Biochemist: The target is a phosphopantetheine attachment site protein from Clostridium saccharoperbutylacetonicum, possibly one domain of a longer chain. The site of interest spans helices at the beginning, middle and end of the sequence, together with the loop after the middle stretch. The binder is a nanobody, numbered sequentially rather than by an antibody scheme.

Target: MKKILNEIIDYLSKVLTAEKIQEDTQLIEENMLDSLGIVSLLTFIETTFGIDLADDDFDINNFSSPLKIAELIHEHSVEMEK

Starting nanobody: QVKLEESGGGSVQAGGSLRLSCAASGHTIRTNPAGWFRQVPGKEREGVARIRDIFEDTWYADSVRDRFTISQDNAKNTVYLQMNSLKLEDTAIYYCTLEIVSGRRGSVTPVVWGQGTQVTVSS

Structure prediction before any mutation:
């Protein structure tokens, strides 16, 4: 989990250079990600972690903070071993 | 270009230990699965151990469980296989692998192989 979280924070820090990104940063409530930013984030997740995101993963609450994103990725990592 | 360079093979008496190293260049091991396979001449390659450090996930073949430990050093971009309590049947050519995760749906995940390093266990 912590290693996943650090990767997400690193990515967001690079693309959101004017913002300080922490695990609880409210990405959606603070309007830090627009629709293009979300698409770019999804692409990053899929390419970096090798995850296929399904329709039920697109709940906006899954992307509310770096911690929530890391939890989503971790959930998928448990299922990849099946 | 991705390259894997194995080292640490050699000859050892049964009950002994060896540590294999696999230095990767051209691509990171931090987020990509790495592993070890082995092959006895005339037989099929078999998986020995696999690690995906970003998910804190490891796998071992039953034949090596509790004797072998896979690990990695992300700063050195290097994967290790610590082999303890070696048996005659562990004699093989050991190959390092790196799975290049692309994330594209429907894509085949390419696997890069090292050149192999000989491990010989004698009585």

Structural biologist: All structures and binding effects here are model predictions, so experiments might show something different. Each candidate is compared with the incumbent, the best design up to that point. Mutations are always in the nanobody.

Biochemist: What does R30Y do in CDR1?

Structural biologist: The modelled interaction gets weaker, so the starting design stays. Neither version has a reliable placement on the target, which leaves no contacts to explain the difference.

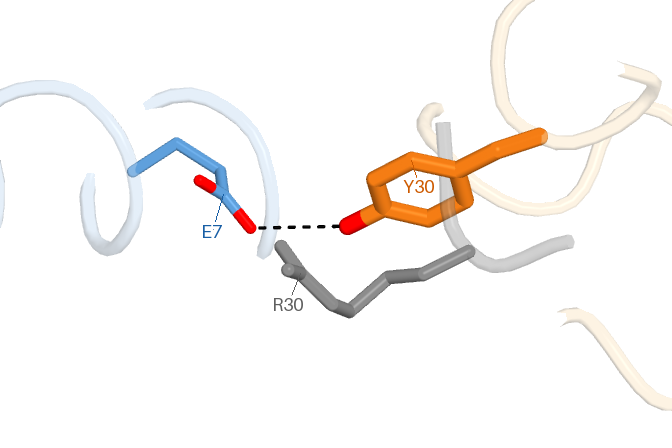
R30Y near target E7, with the old side chain in gray, the new one in orange and target residues in blue. Each close-up shows one of several predicted models, with close polar atoms joined by dashes; the text goes by what most predictions agree on, which may be fewer bonds.

Biochemist: And V101I, in CDR3?

Structural biologist: This candidate is predicted to bind more tightly and becomes the incumbent. Where the valine version has no dependable pose, I101 grazes target T47, T48, F49 and G50. The extra carbon may help the loop settle, though such light contact is a thin explanation.

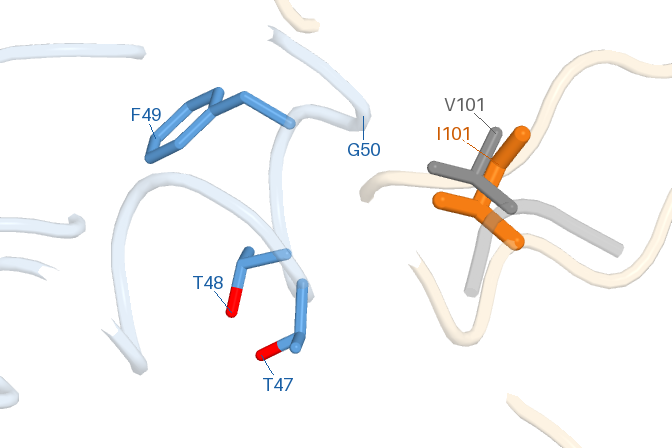
V101I with target T47, T48, F49 and G50.

Biochemist: What about D57A in CDR2?

Structural biologist: The modelled interaction gets stronger, and the mutation is carried forward. D57 lies against target E81, putting like charges together. Alanine keeps the contact without the charge, while nanobody R50 gains a salt bridge to E81 and nanobody F55 comes to rest against it. Removing the repulsion probably lets this part of CDR2 engage the glutamate.

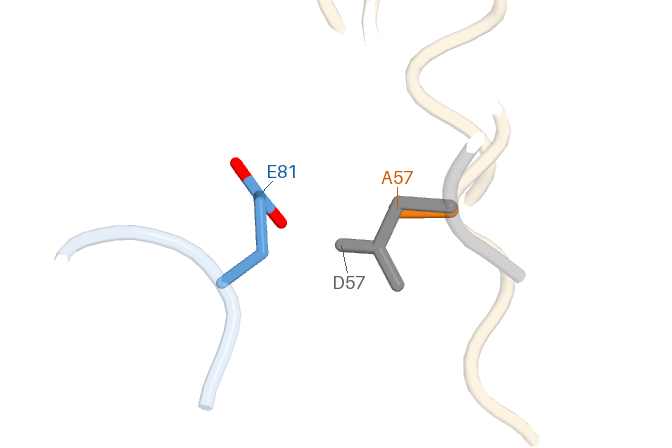
D57A beside target E81.

Biochemist: How does R105L fare in CDR3?

Structural biologist: Predicted binding is about the same, so R105 stays. The arginine only brushes target D52 and L53. Leucine sits more fully against D52, but a hydrocarbon side chain presumably has little to gain beside a carboxylate.

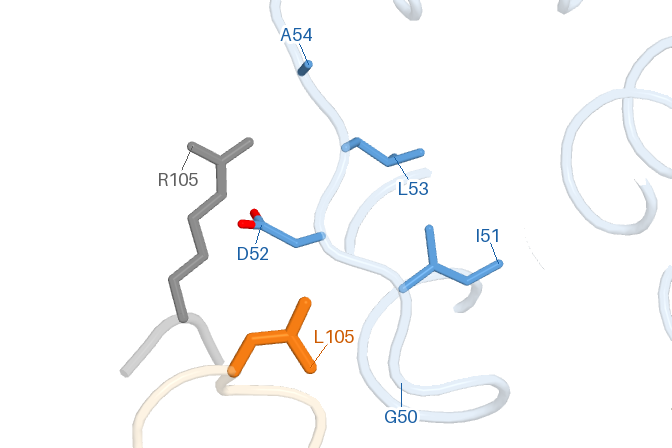
R105L with target residues G50 through A54.

Biochemist: Back in CDR2, what happens with D53V?

Structural biologist: It is predicted to bind more weakly and is dropped. Nanobody D53 forms a salt bridge with target K3; valine touches the lysine but cannot pair with its charge. Nanobody R104 picks up contact with target E46, apparently too little to compensate.

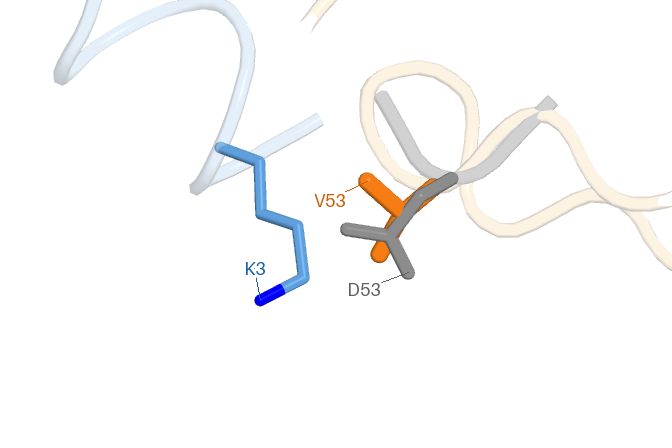
D53V beside target K3.

Biochemist: What does T31A do in CDR1?

Structural biologist: The modelled interaction gets much weaker, and the incumbent stands. T31 rests against target T48, whereas the alanine variant cannot be placed with confidence. Trimming away the methyl and hydroxyl groups may remove a fit that helps locate the loop.

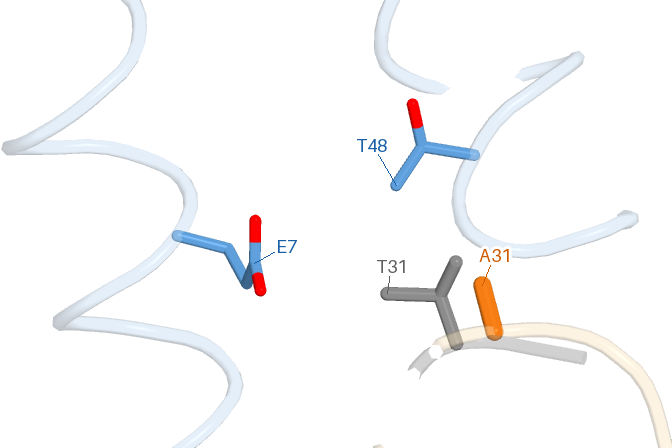
T31A with target E7 and T48.

Biochemist: Suppose CDR3 carries R105Y.

Structural biologist: The modelled interaction is essentially unchanged, and the tyrosine is not adopted. It skims target D52, much as arginine skims D52 and L53. Neighboring R104 gains a salt bridge with target E46, but that brings no net benefit.

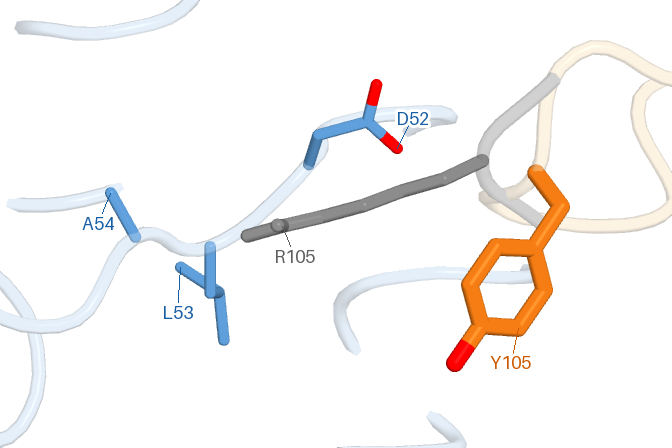
R105Y with target D52, L53 and A54.

Biochemist: And I54V in CDR2?

Structural biologist: Tighter binding is predicted, making this the new incumbent. I54 contacts target K3, I4, E7 and F49, and valine retains all but E7. Meanwhile nanobody R52 gains a hydrogen bond to the backbone of target T48 and settles against F49. I infer that the shorter side chain preserves the hydrophobic fit while letting the loop seat better.

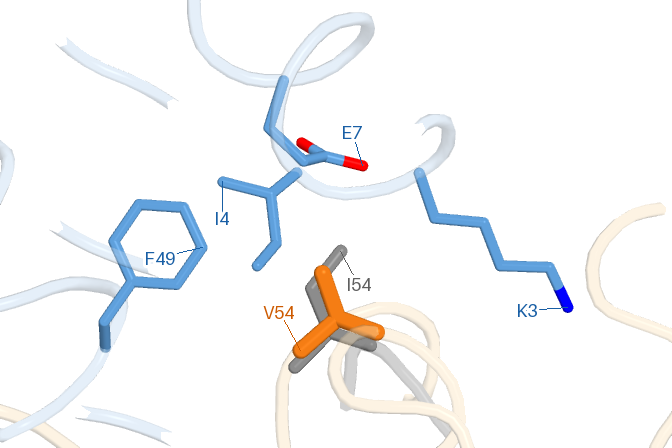
I54V among target K3, I4, E7 and F49.

Biochemist: What comes of V108T in CDR3?

Structural biologist: It makes no real difference to predicted binding, so V108 remains. Neither side chain has a persistent contact with the target, which fits the indifference to a new hydroxyl. Nanobody R104 gains contact with target D52 without shifting the outcome.

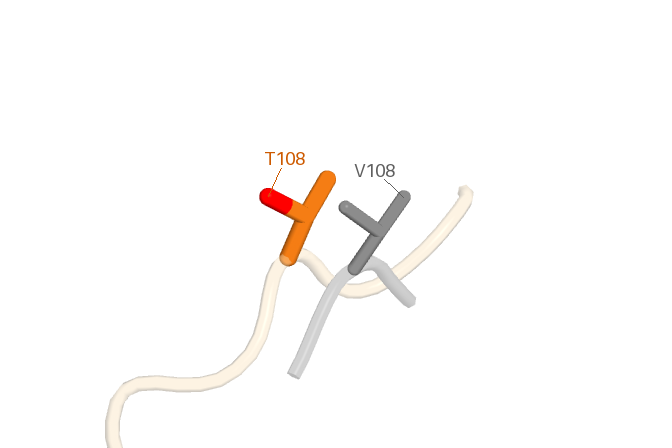
V108T, with no target residue near enough to be drawn.

Biochemist: How about A57L in CDR2?

Structural biologist: The modelled interaction weakens, and alanine stays. Leucine loses alanine's contact with target E81. The salt bridge from nanobody R50 to E81 also goes, as do the contacts of nanobody R52 with the target's T48 backbone and F49. The bulk probably disturbs the loop's seating. Taken with the aspartate result, this suggests position 57 should be both small and uncharged.

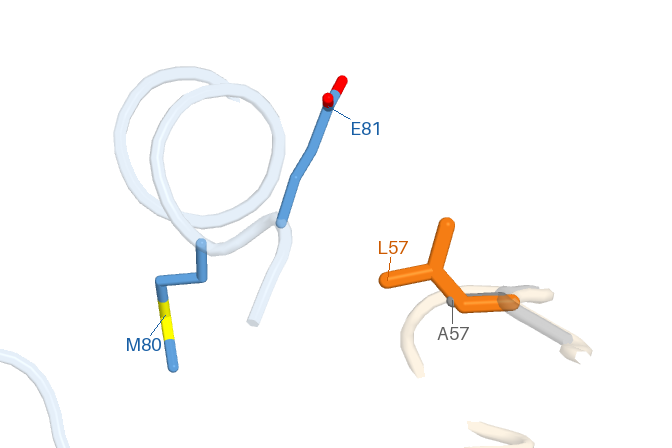
A57L with target M80 and E81.

Biochemist: What is the effect of R30L in CDR1?

Structural biologist: This candidate is predicted to bind far more weakly and is set aside. In the incumbent, R30 lies along target E7 and forms a salt bridge with it. Leucine keeps the touch but loses the charge pairing, and nanobody R52 again lets go of target T48 and F49. Since tyrosine also fares worse here, the positive charge seems to matter more than filling the space.

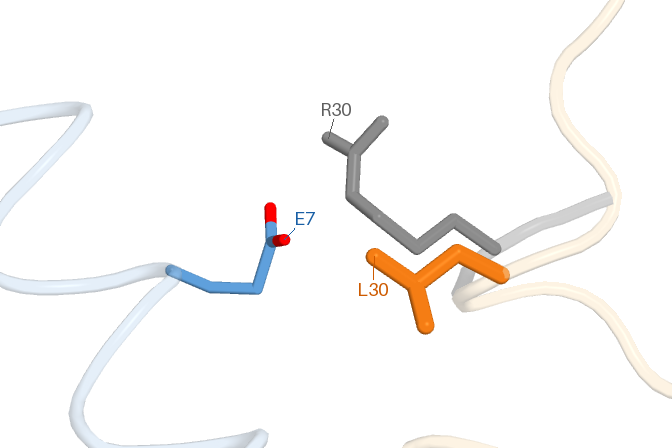
R30L beside target E7.

Biochemist: And T31H, next door?

Structural biologist: Predicted binding is much weaker, so threonine is retained. T31 now contacts both target E7 and T48, but with histidine no trustworthy pose emerges. Both the smaller alanine and the larger histidine do badly, suggesting that this spot needs something close to threonine's size and shape.

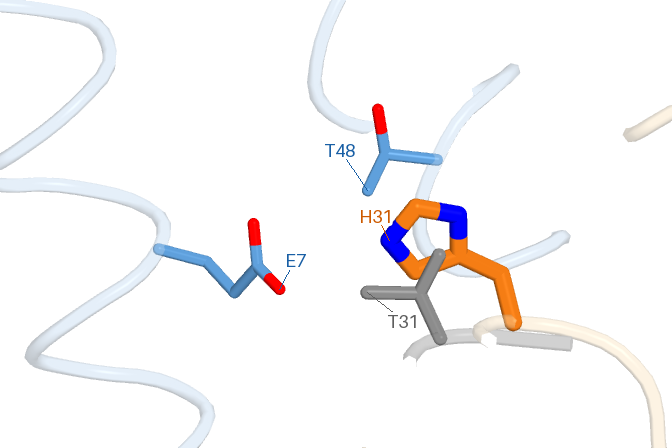
T31H with target E7 and T48.

Biochemist: What does R52Q do in CDR2?

Structural biologist: The modelled interaction gets weaker, and the incumbent holds. R52 hydrogen bonds to the backbone of target T48 and F49 and leans on F49, while glutamine only grazes F49. Nanobody R50 and A57 also lose their contacts with target E81, and nanobody F55 loses target M80. Glutamine can donate hydrogen bonds, but it may be too short to make these.

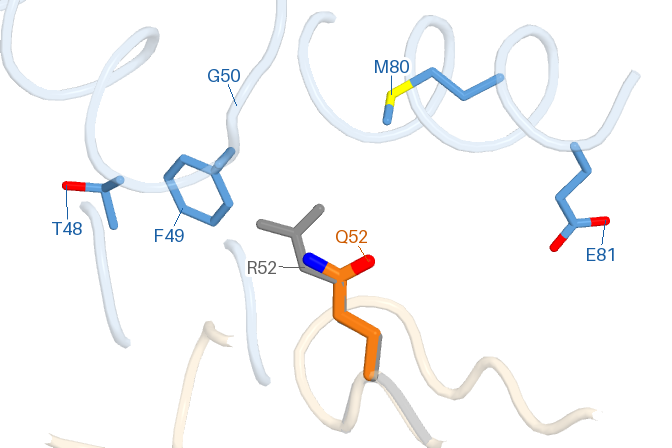
R52Q with target T48, F49, G50, M80 and E81.

Biochemist: What about V54T, in the same loop?

Structural biologist: Much weaker binding is predicted, so valine stays. V54 nestles against target K3, I4 and F49, whereas the threonine variant has no reliable pose. The side chains are nearly the same shape, so the likely cost is placing a hydroxyl against a largely hydrophobic patch.

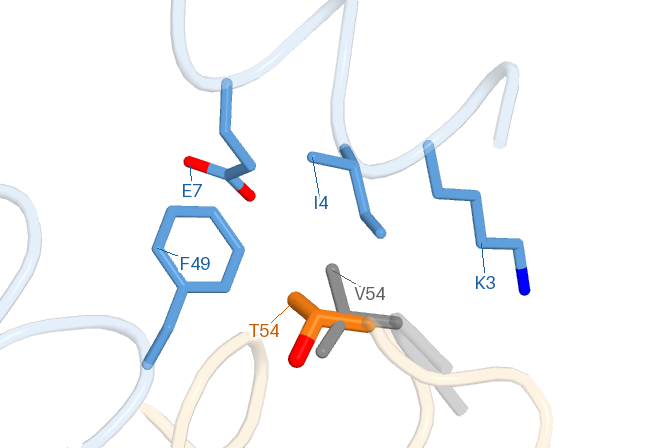
V54T among target K3, I4, E7 and F49.

Biochemist: And if that loop carries R52I?

Structural biologist: The modelled interaction weakens sharply, and the mutation is discarded. Isoleucine's side chain cannot replace arginine's hydrogen bonds to the target backbone at T48 and F49, and the complex loses its defined arrangement. Together with glutamine, this points to a need for both reach and hydrogen bond donors.

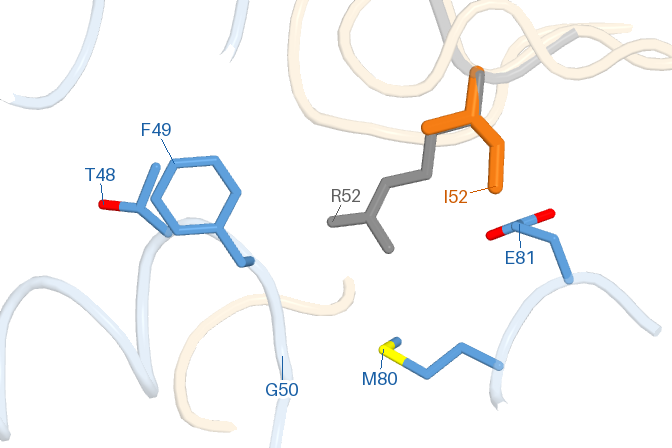
R52I in a superposition of the two designs, with target T48, F49, G50, M80 and E81.

Biochemist: How does R105Y behave now that I54V is in place?

Structural biologist: Predicted binding again stays about level, and the incumbent is unchanged. R105 rests against target D52 in this background; tyrosine does likewise and also reaches target M80. The added contact brings no clear gain, so this position appears tolerant.

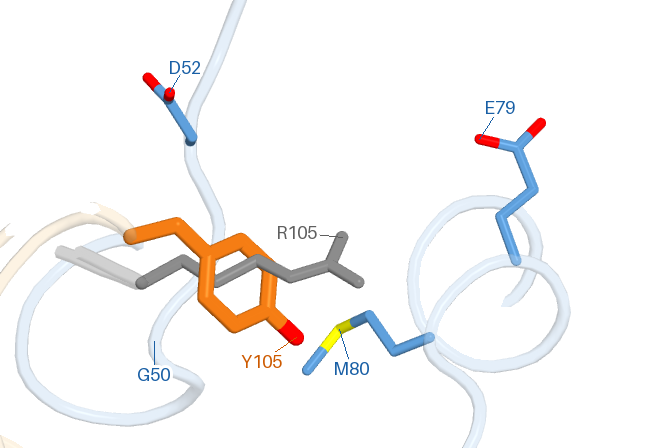
R105Y with target G50, D52, E79 and M80.

Biochemist: What happens with G103E in CDR3?

Structural biologist: The candidate is predicted to bind more tightly and takes over as incumbent. Glycine lightly touches target E46 and T47, while glutamate makes no lasting target contact. Its neighbors gain instead: nanobody S102 forms a backbone-to-backbone hydrogen bond with target T47, and nanobody R104 settles against target G50. The benefit is probably indirect, perhaps because replacing a flexible glycine favors a better loop shape.

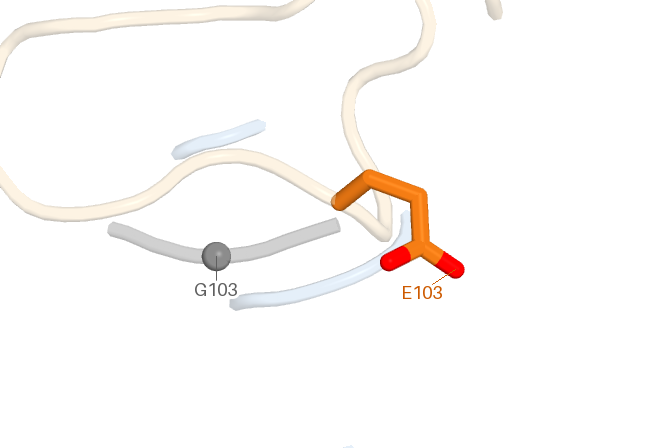
G103E in a superposition of the two designs, with no target residue near enough to be drawn.

Biochemist: And F55E in CDR2?

Structural biologist: The modelled interaction gets far weaker, so phenylalanine stays. F55 lies against target I4, F49, S77, M80 and E81, and the glutamate variant cannot be positioned with any certainty. The swap removes an aromatic ring from a largely hydrophobic surface and would bring a negative charge near E81; both probably hurt.

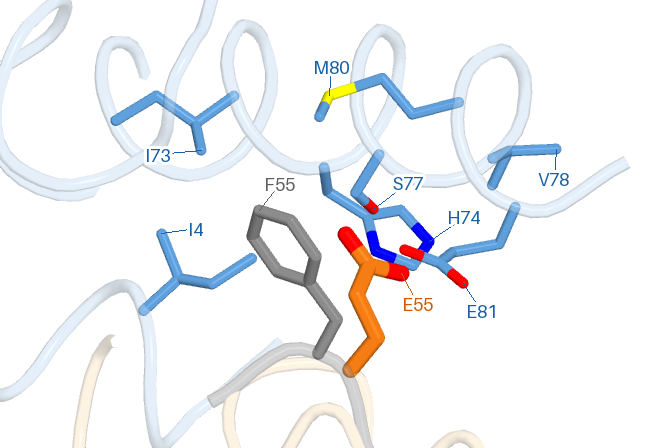
F55E in a superposition of the two designs, with target I4, I73, S77, M80 and E81.

Biochemist: Which design comes out best overall?

Structural biologist: The one combining V101I, D57A, I54V and G103E. It is predicted to bind far more tightly than the starting nanobody, although confidence in its modelled interface is only moderate.

Final nanobody: QVKLEESGGGSVQAGGSLRLSCAASGHTIRTNPAGWFRQVPGKEREGVARIRDVFEATWYADSVRDRFTISQDNAKNTVYLQMNSLKLEDTAIYYCTLEIISERRGSVTPVVWGQGTQVTVSS

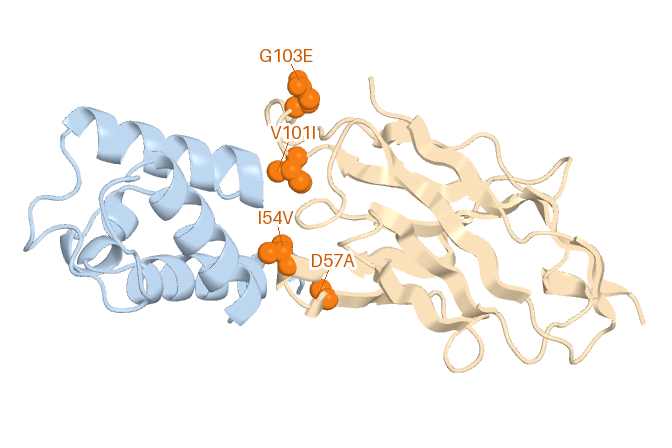
The whole final complex, with the target in pale blue, the nanobody in pale orange and side chains that differ from the start as orange spheres.

Biochemist: So what does this target want from a binder?

Structural biologist: The predictions favor a hydrophobic center, supplied by CDR2, with matched charges around it. Nanobody V54 and F55 cover target I4 and F49, with the ring extending toward M80. Position 54 does best with a compact nonpolar side chain, and position 55 with its aromatic ring. Nanobody R52 supplies the long donor that reaches the target backbone at T48 and F49.

Around that center, nanobody R30 pairs with target E7, nanobody D53 with target K3, and nanobody R50 with target E81. Threonine suits position 31, and a small, uncharged residue suits position 57. In CDR3, S102 bonds to the target's T47 backbone, while R104 bonds to the G50 backbone and pairs with target D52. Those CDR3 roles and that of R50 rest on modelled contacts alone. I101 and E103 seem to help indirectly, and positions 105 and 108 tolerate the substitutions tried.

The predictions argue against polar or charged replacements at 54 and 55, an acid or a bulky side chain at 57, shrinking or enlarging T31, and giving up the charges at 30 and 53 or the arginine at 52.